# Tuning a minibinder for a Ca-activated chloride channel family protein

The target is a Ca-activated chloride channel family protein from Pseudomonadota.

Target sequence: MASQPIEVTEPEVTVAAPAQVRIGDPIPVTWTGTVSGNDYVTIVPLGTAEGTRESHFRVRDKQEDTLSAPSQTGLYEVRYVLDEGDRTLARTQVEVLAEDAALQSGATLEAPERAAAGSTVEIGWSVAERSADQRITIARADQAIFTWASAVKIEGEGPVSLTLPDDPGAYEIRFLDLTAQDVLARKTIAVE

Starting binder: MRLIIEYRGRRYEYPFRDPRLARELAAALLVAKEGGGYPDEAVNAYLNEALRKALEAGEISQNVADFISRVAFSKIPFEVRVQ

Here is the predicted structure of the unmutated complex.
Amino acid sequence: MASQPIEVTEPEVTVAAPAQVRIGDPIPVTWTGTVSGNDYVTIVPLGTAEGTRESHFRVRDKQEDTLSAPSQTGLYEVRYVLDEGDRTLARTQVEVLAEDAALQSGATLEAPERAAAGSTVEIGWSVAERSADQRITIARADQAIFTWASAVKIEGEGPVSLTLPDDPGAYEIRFLDLTAQDVLARKTIAVE
Amino acid sequence: MRLIIEYRGRRYEYPFRDPRLARELAAALLVAKEGGGYPDEAVNAYLNEALRKALEAGEISQNVADFISRVAFSKIPFEVRVQ
Repeated sequence: MASQPIEVTEPEVTVAAPAQVRIGDPIPVTWTGTVSGNDYVTIVPLGTAEGTRESHFRVRDKQEDTLSAPSQTGLYEVRYVLDEGDRTLARTQVEVLAEDAALQSGATLEAPERAAAGSTVEIGWSVAERSADQRITIARADQAIFTWASAVKIEGEGPVSLTLPDDPGAYEIRFLDLTAQDVLARKTIAVE
Repeated sequence: MRLIIEYRGRRYEYPFRDPRLARELAAALLVAKEGGGYPDEAVNAYLNEALRKALEAGEISQNVADFISRVAFSKIPFEVRVQ
């Protein structure tokens, strides 16, 4: 072939949504490059035929809006669809998780597997995106996820110092995002 | 007795055998709601204690306790009552 295949350049439309959401959560969607105000954004199971419309909104003169999460867990696709002809101009994958599922974030914790009761330990951490309220906490392993025995709010960079409970037992260090309502990372620790 | 939570257009009902535990958990949720969903130390401790008691009594599962803790501090409006 003497020439490259002709690629039809699509209008420059982008669409973005969280990589994971839970049943019952709104799905914030943003987009750029609106072609027509009658275009729509929808969410359908991954692999669904083009032109399928389920929960959706029209883009109008907006750059953001919200979809209702599907009622079943699984892999889905958020599609920006051209109203005329039902062609998908942009897409992104979204995994819909159970109402009580932890979301994956790419965050990490570096902490000892065990430490003395009442001692102070340094906890290393990393996260892809900072938010207004992220905390490194310690809770008993069976304690409800958004509660803790003690917590340190992340204000800057570098490891945090976390004082361990006085009562020996099985505990969990939890990297929480209270802005996003997510558990970013978890690591067990034996307090001895 | 039932603890009822309405959150983001859904209604969650949890039967309780001990009405004191349901009322304590509802009270802790109402305190969290009144505080705008901010988990200051006293509010977090109160909710933790109410959830711990309900868990130990077998009134709720761990998954339910985790969900309720997320609702309490979500900063998303919810309603809570016992019935």

Every structure and outcome here is a computational prediction, untested by experiment.

## Strand 1 and the helices

Trial 1 changes the binder's Y to Q at position 7 and R to M at position 70. Y7, on strand 1, hydrogen-bonds to target Q181, while R70, on helix 3, lies against target R22, F146 and Q181. The pair is predicted to strengthen binding and becomes the running best.

Q7 keeps the hydrogen bond, and M70 meets target I145, F146 and Q181. The binder shifts, bringing its F73, K75 and I76 into contact. Relieving repulsion between the two arginines may help, though this trial cannot separate the mutations.

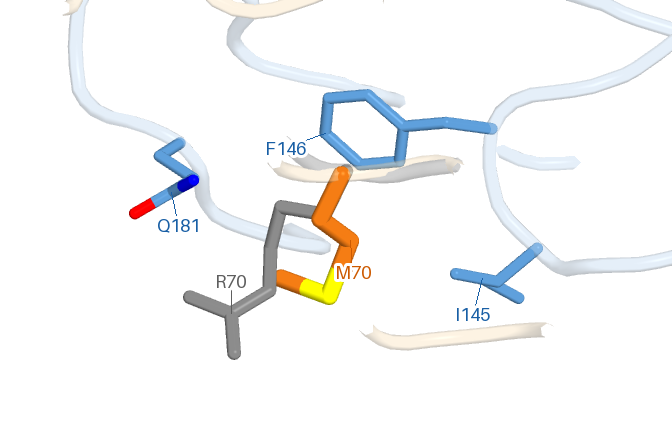
R to M at position 70 beside target I145, F146 and Q181, with the old side chain gray, the new one orange and target residues blue. Only one of the repeated predictions is pictured each time, with dashes for its possible hydrogen bonds; the text follows the consensus of the predictions, so the two can differ.

Trial 2 makes two mutations in helix 2: D to I at position 40 and N to H at position 48. D40 has no steady partner, while N48 touches target Q143 and hydrogen-bonds to T147. The variant comes out ahead in the prediction, and both mutations carry forward.

I40 rests on target W148, and H48 keeps the old neighbors without the hydrogen bond. Another shift adds hydrogen bonds to target G47, E50 and E77. Covering the tryptophan with a nonpolar side chain plausibly contributes, but neither mutation is tested alone.

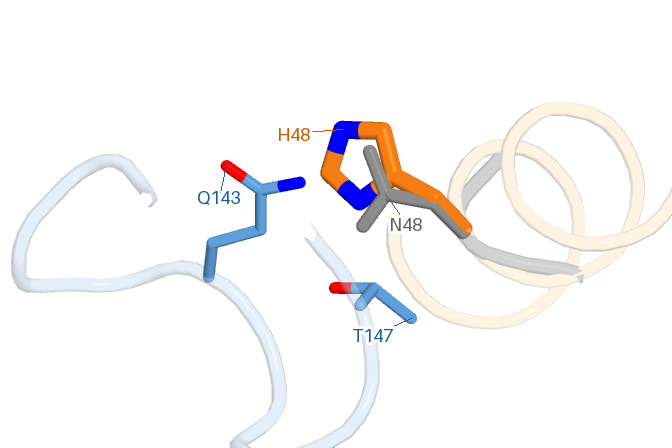
N to H at position 48, with target Q143 and T147.

## The loop after helix 3

Trial 3 changes I to K at position 76, where the isoleucine leans against target Q181. This is predicted to be very damaging. K76 only grazes target T179, A180 and Q181, and binder Q7 loses its hydrogen bond. A charged side chain probably prefers solvent to this spot.

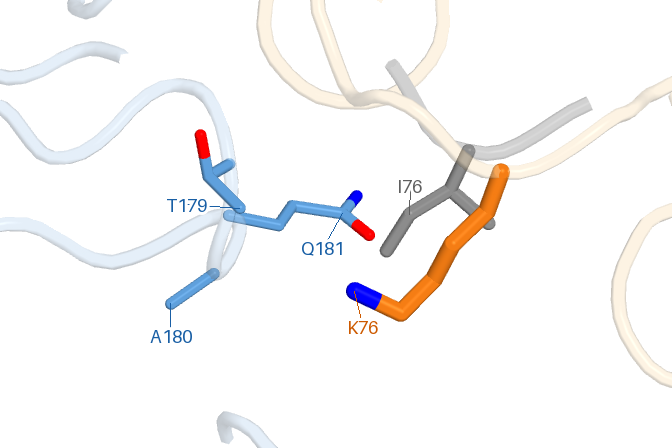
I to K at position 76, with target T179, A180 and Q181.

## Around target F146 and W148

Trial 4 combines N to Y at position 44 with S to F at position 69. N44, on helix 2, hydrogen-bonds to the target backbone at F146 and W148, and S69, on helix 3, does so at F146. The pair comes out far behind in the prediction. No reliable binding arrangement emerges, perhaps because bulky rings cannot fit where small polar groups meet the backbone.

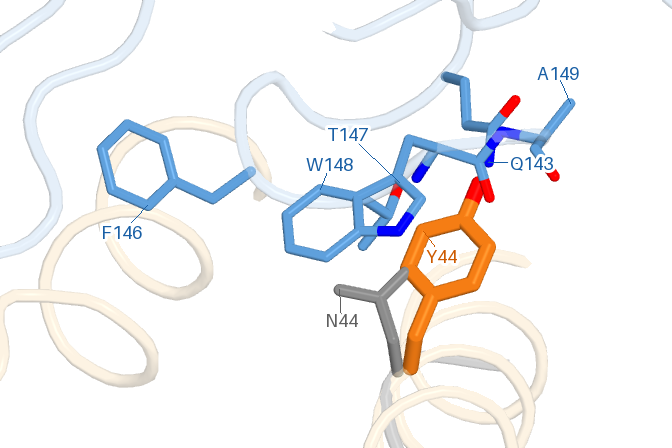
N to Y at position 44, overlaid on the earlier pose near target F146, T147 and W148.

Trial 5 tries N to H at position 44, that same backbone partner, with K to R at position 75. The loop residue K75 touches target T179, forms a salt bridge with D133 and bonds backbone to backbone with L178. The mutations are predicted to weaken binding greatly.

H44 keeps the bond to target W148 but loses the one to F146. R75 preserves the salt bridge and backbone bond, yet sits near the positive target K153. Either the missing bond or the repulsion could be responsible.

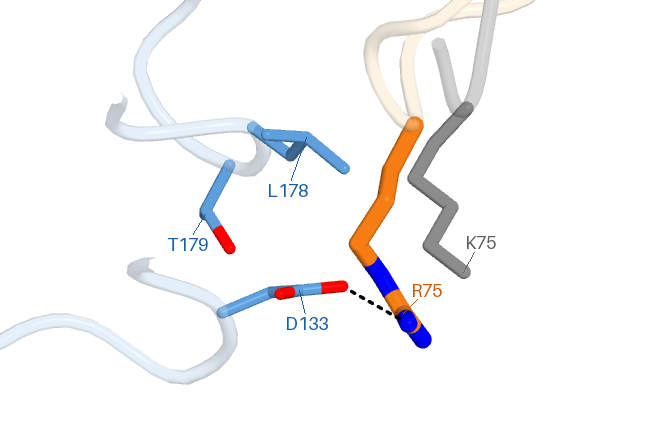
K to R at position 75, with target D133, L178 and T179.

Trial 6 reverts M to R at position 70, where methionine contacts target I145, F146 and Q181. The reversion is predicted to be severely damaging. Of those partners, R70 retains only F146, and it again approaches target R22. The binder shifts and sheds hydrogen bonds elsewhere. A positive charge seems ill suited to a greasy patch near another arginine.

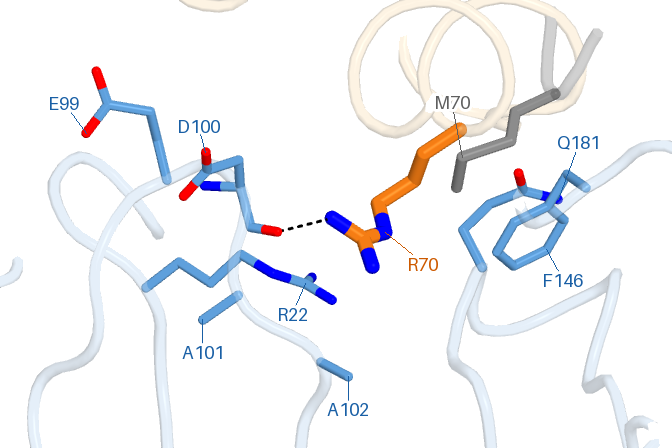
M to R at position 70, with target residues including R22, F146 and Q181.

Trial 7 pairs R to K at position 8 with N to S at position 44. R8, in a loop, only brushes target A180 and Q181, whereas N44 holds the backbone of F146 and W148. The variant falls far behind in the prediction and cannot be placed on the target with confidence. Serine may be too short to span those backbone groups, although position 8 could also matter.

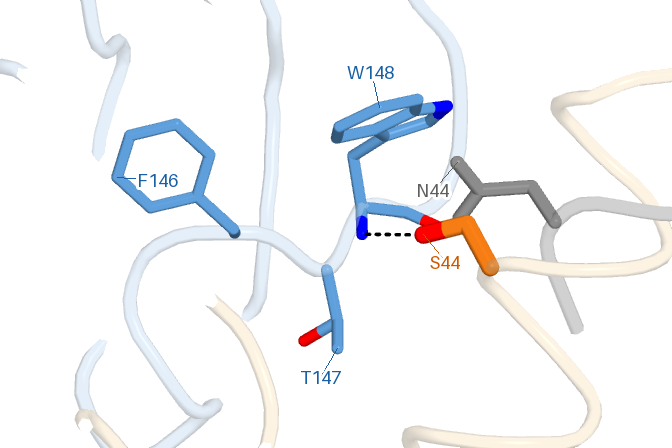
N to S at position 44, with target F146, T147 and W148.

Trial 8 changes S to D at position 69, whose serine sits against target F146 and bonds to its backbone. This alone is predicted to weaken binding sharply, leaving the complex uncertain. Aspartate is larger and charged, and burying it so close to the backbone is likely costly.

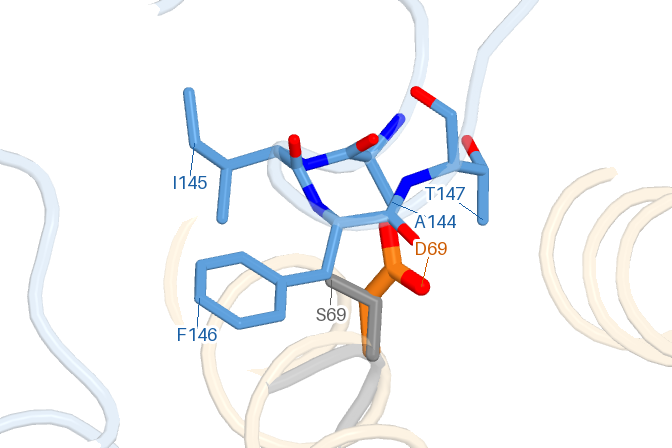
S to D at position 69, overlaid on the earlier pose near target A144 through T147.

## Target Q181 and the patch around F146

Trial 9 introduces Q to Y at position 7 and I to E at position 76. Both old residues contact target Q181, Q7 through a hydrogen bond. The combination is predicted to be highly damaging. Y7 still makes the bond, but E76 has no steady partner, and binder M70 loses target I145. Losing the isoleucine's contact may loosen this region, with the tyrosine possibly sharing the blame.

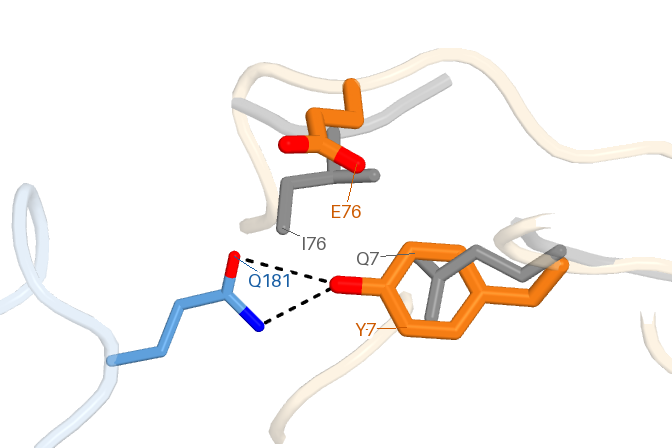
Q to Y at position 7 and I to E at position 76, with target Q181.

Trial 10 changes D to Y at position 66 and S to W at position 74. D66, on helix 3, hydrogen-bonds to the backbone of target I145, and S74, just past the helix, bonds to target Q181. The pair comes out far behind in the prediction, without a dependable placement. Each mutation puts a large ring at a close polar contact, so either could crowd the interface.

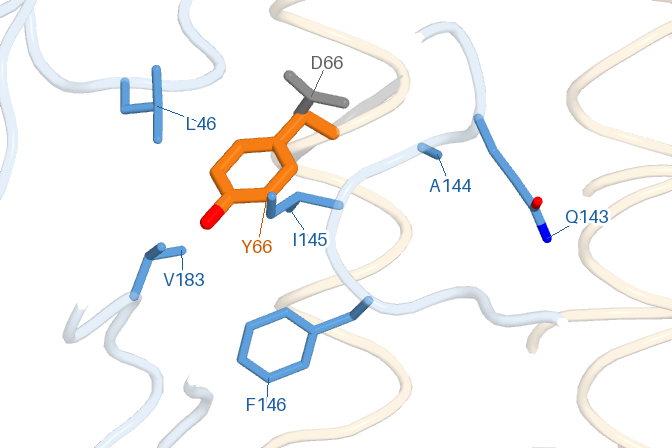
D to Y at position 66, overlaid on the earlier pose near target L46, I145 and F146.

Trial 11 alters only the serine bonded to target Q181, with S to F at position 74. It is predicted to weaken binding greatly, and again the binder's placement is unclear. Phenylalanine lacks the hydroxyl and probably needs more room than the site offers.

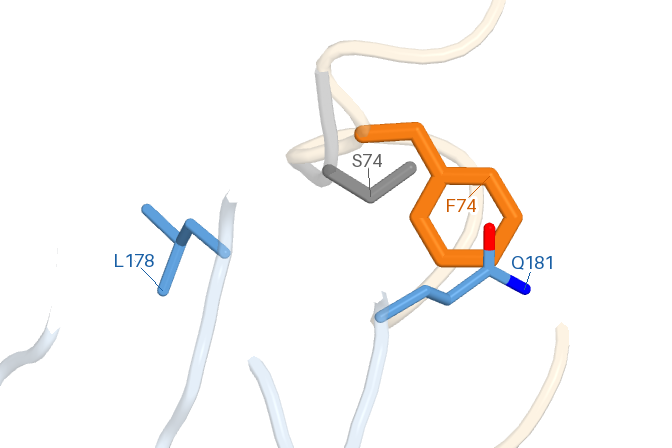
S to F at position 74, overlaid on the earlier pose near target L178 and Q181.

Trial 12 combines R to K at position 8 with F to Q at position 73. R8 skims target A180 and Q181, while F73, on helix 3, rests against target F146. The result is predicted to be very damaging.

K8 remains peripheral. Q73 reaches target F146 and W148, but binder I40 loses W148 and N44 loses its bond to F146. A polar amide may suit these aromatic neighbors poorly, though its effect is not isolated.

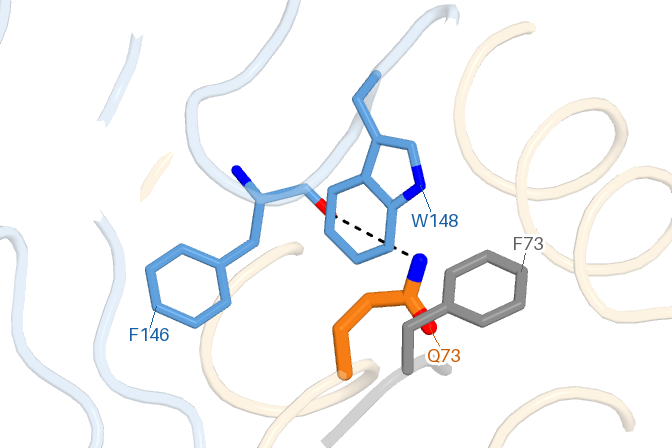
F to Q at position 73, with target F146 and W148.

Trial 13 tests Q to Y at position 7 alone, replacing a hydrogen-bond partner of target Q181. It lands far behind in the prediction. Here Y7 makes no steady contact, binder M70 loses target I145, and K75 loses its salt bridge to target D133. Since tyrosine does bond to Q181 in other designs, the cost may lie in its bulk disturbing the wider fit.

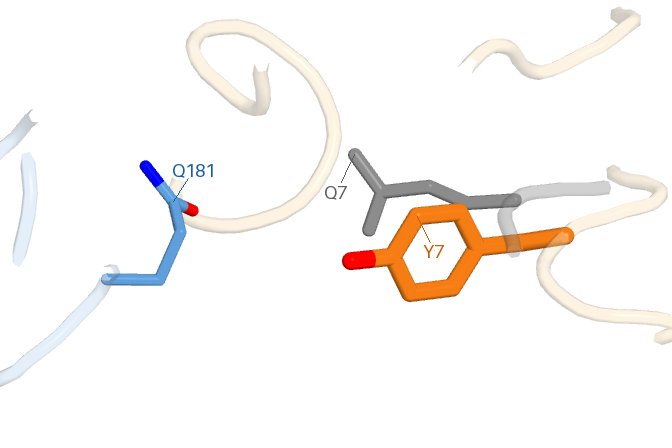
Q to Y at position 7, with target Q181.

## Helix 3 and its neighbors

Trial 14 changes F to M at position 73, replacing the ring that meets target F146. The mutation is predicted to be advantageous and joins the running best. M73 keeps that contact, and binder L47 now touches target T147. Methionine is nonpolar, unlike glutamine, and more flexible than phenylalanine, which may let the helices settle better.

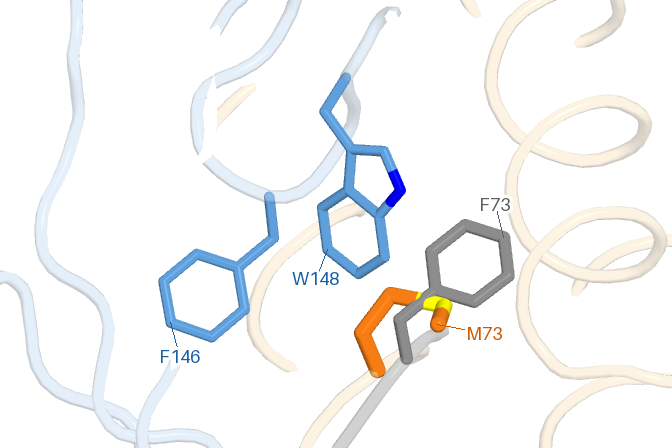
F to M at position 73, with target F146 and W148.

Trial 15 makes the mutation F to Y at position 67, where the ring lies on target L46 and G47. It is predicted to be tolerated, with essentially no change, so the running best keeps F67. Y67 has no steady partner, while binder M70 gains a backbone hydrogen bond to target Q181. The ring's contacts may be dispensable, or the new bond may compensate.

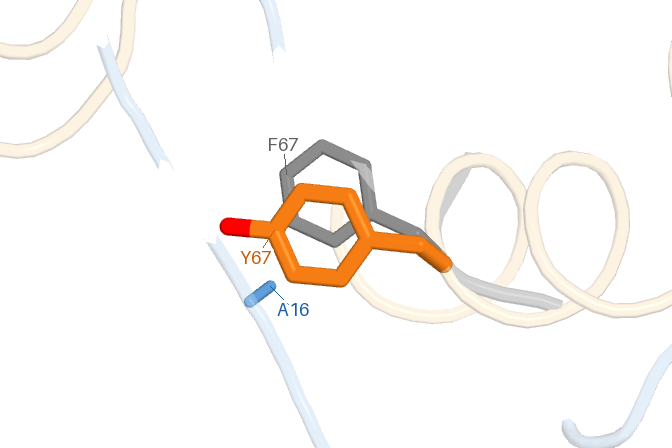
F to Y at position 67, with target A16.

Trial 16 changes M to L at position 70. In the running best, M70 nestles among target L46, L75, I145, F146 and Q181. The swap is predicted to weaken binding substantially. L70 keeps L75, F146 and Q181 but misses L46 and I145. Being nonpolar is apparently not enough, and branched leucine probably lacks methionine's reach.

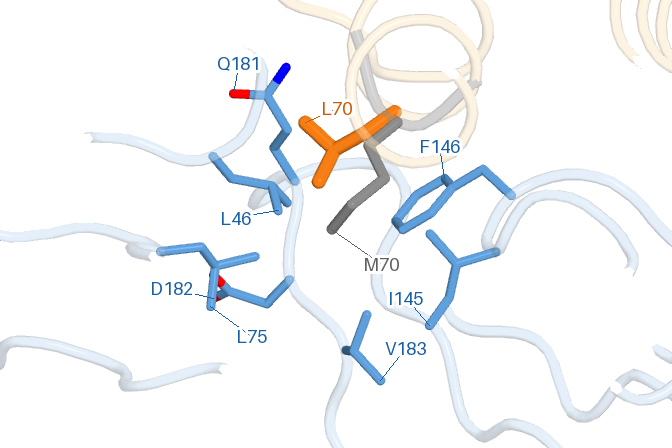
M to L at position 70, with target residues including L46, L75, I145, F146 and Q181.

Trial 17 pairs Q to T at position 7 with S to Y at position 74, replacing residues that both hydrogen-bond to target Q181. The variant comes out far behind in the prediction. T7 has no steady contact, and Y74 touches Q181 without bonding. Hydrogen bonds to the target backbone at F146 and L178 also disappear. Threonine may be too short, tyrosine too large, or both.

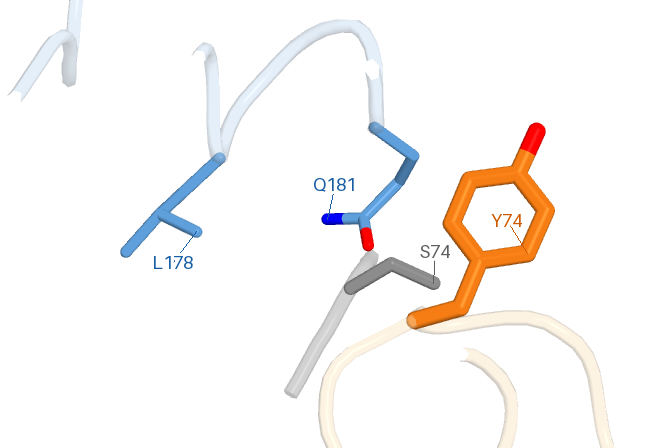
S to Y at position 74, with target L178 and Q181.

## The whole interface

The overall best is the design from trial 14, which comes out far ahead of the start in the prediction. It carries Y to Q at position 7, D to I at position 40, N to H at position 48, R to M at position 70 and F to M at position 73.

Final binder: MRLIIEQRGRRYEYPFRDPRLARELAAALLVAKEGGGYPIEAVNAYLHEALRKALEAGEISQNVADFISMVAMSKIPFEVRVQ

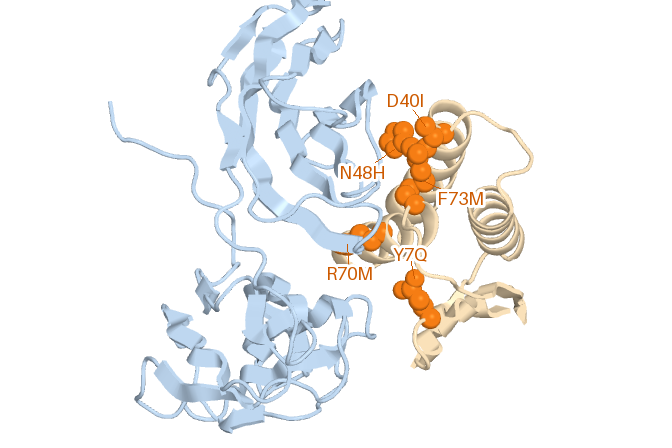
The final complex, with the target pale blue, the binder pale orange and side chains that differ from the start as orange spheres.

## What this target wants

The predictions favor flexible, nonpolar side chains around target F146. Methionine suits binder position 70 far better than arginine or leucine, and improves on phenylalanine at 73. Binder I40 and H48, beside target W148 and T147, are favored as a pair.

They also favor compact polar side chains along the target backbone from I145 to W148, supplied by binder N44, D66 and S69, although only S69 is tested alone. Around target Q181, the preferred set is glutamine at 7, serine at 74 and isoleucine at 76, with binder K75 pairing with target D133. Position 67 accepts either phenylalanine or tyrosine.

The predictions argue against bulky rings at the close polar contacts, a positive charge at 70, a negative charge at 69 and charged replacements for the isoleucine at 76.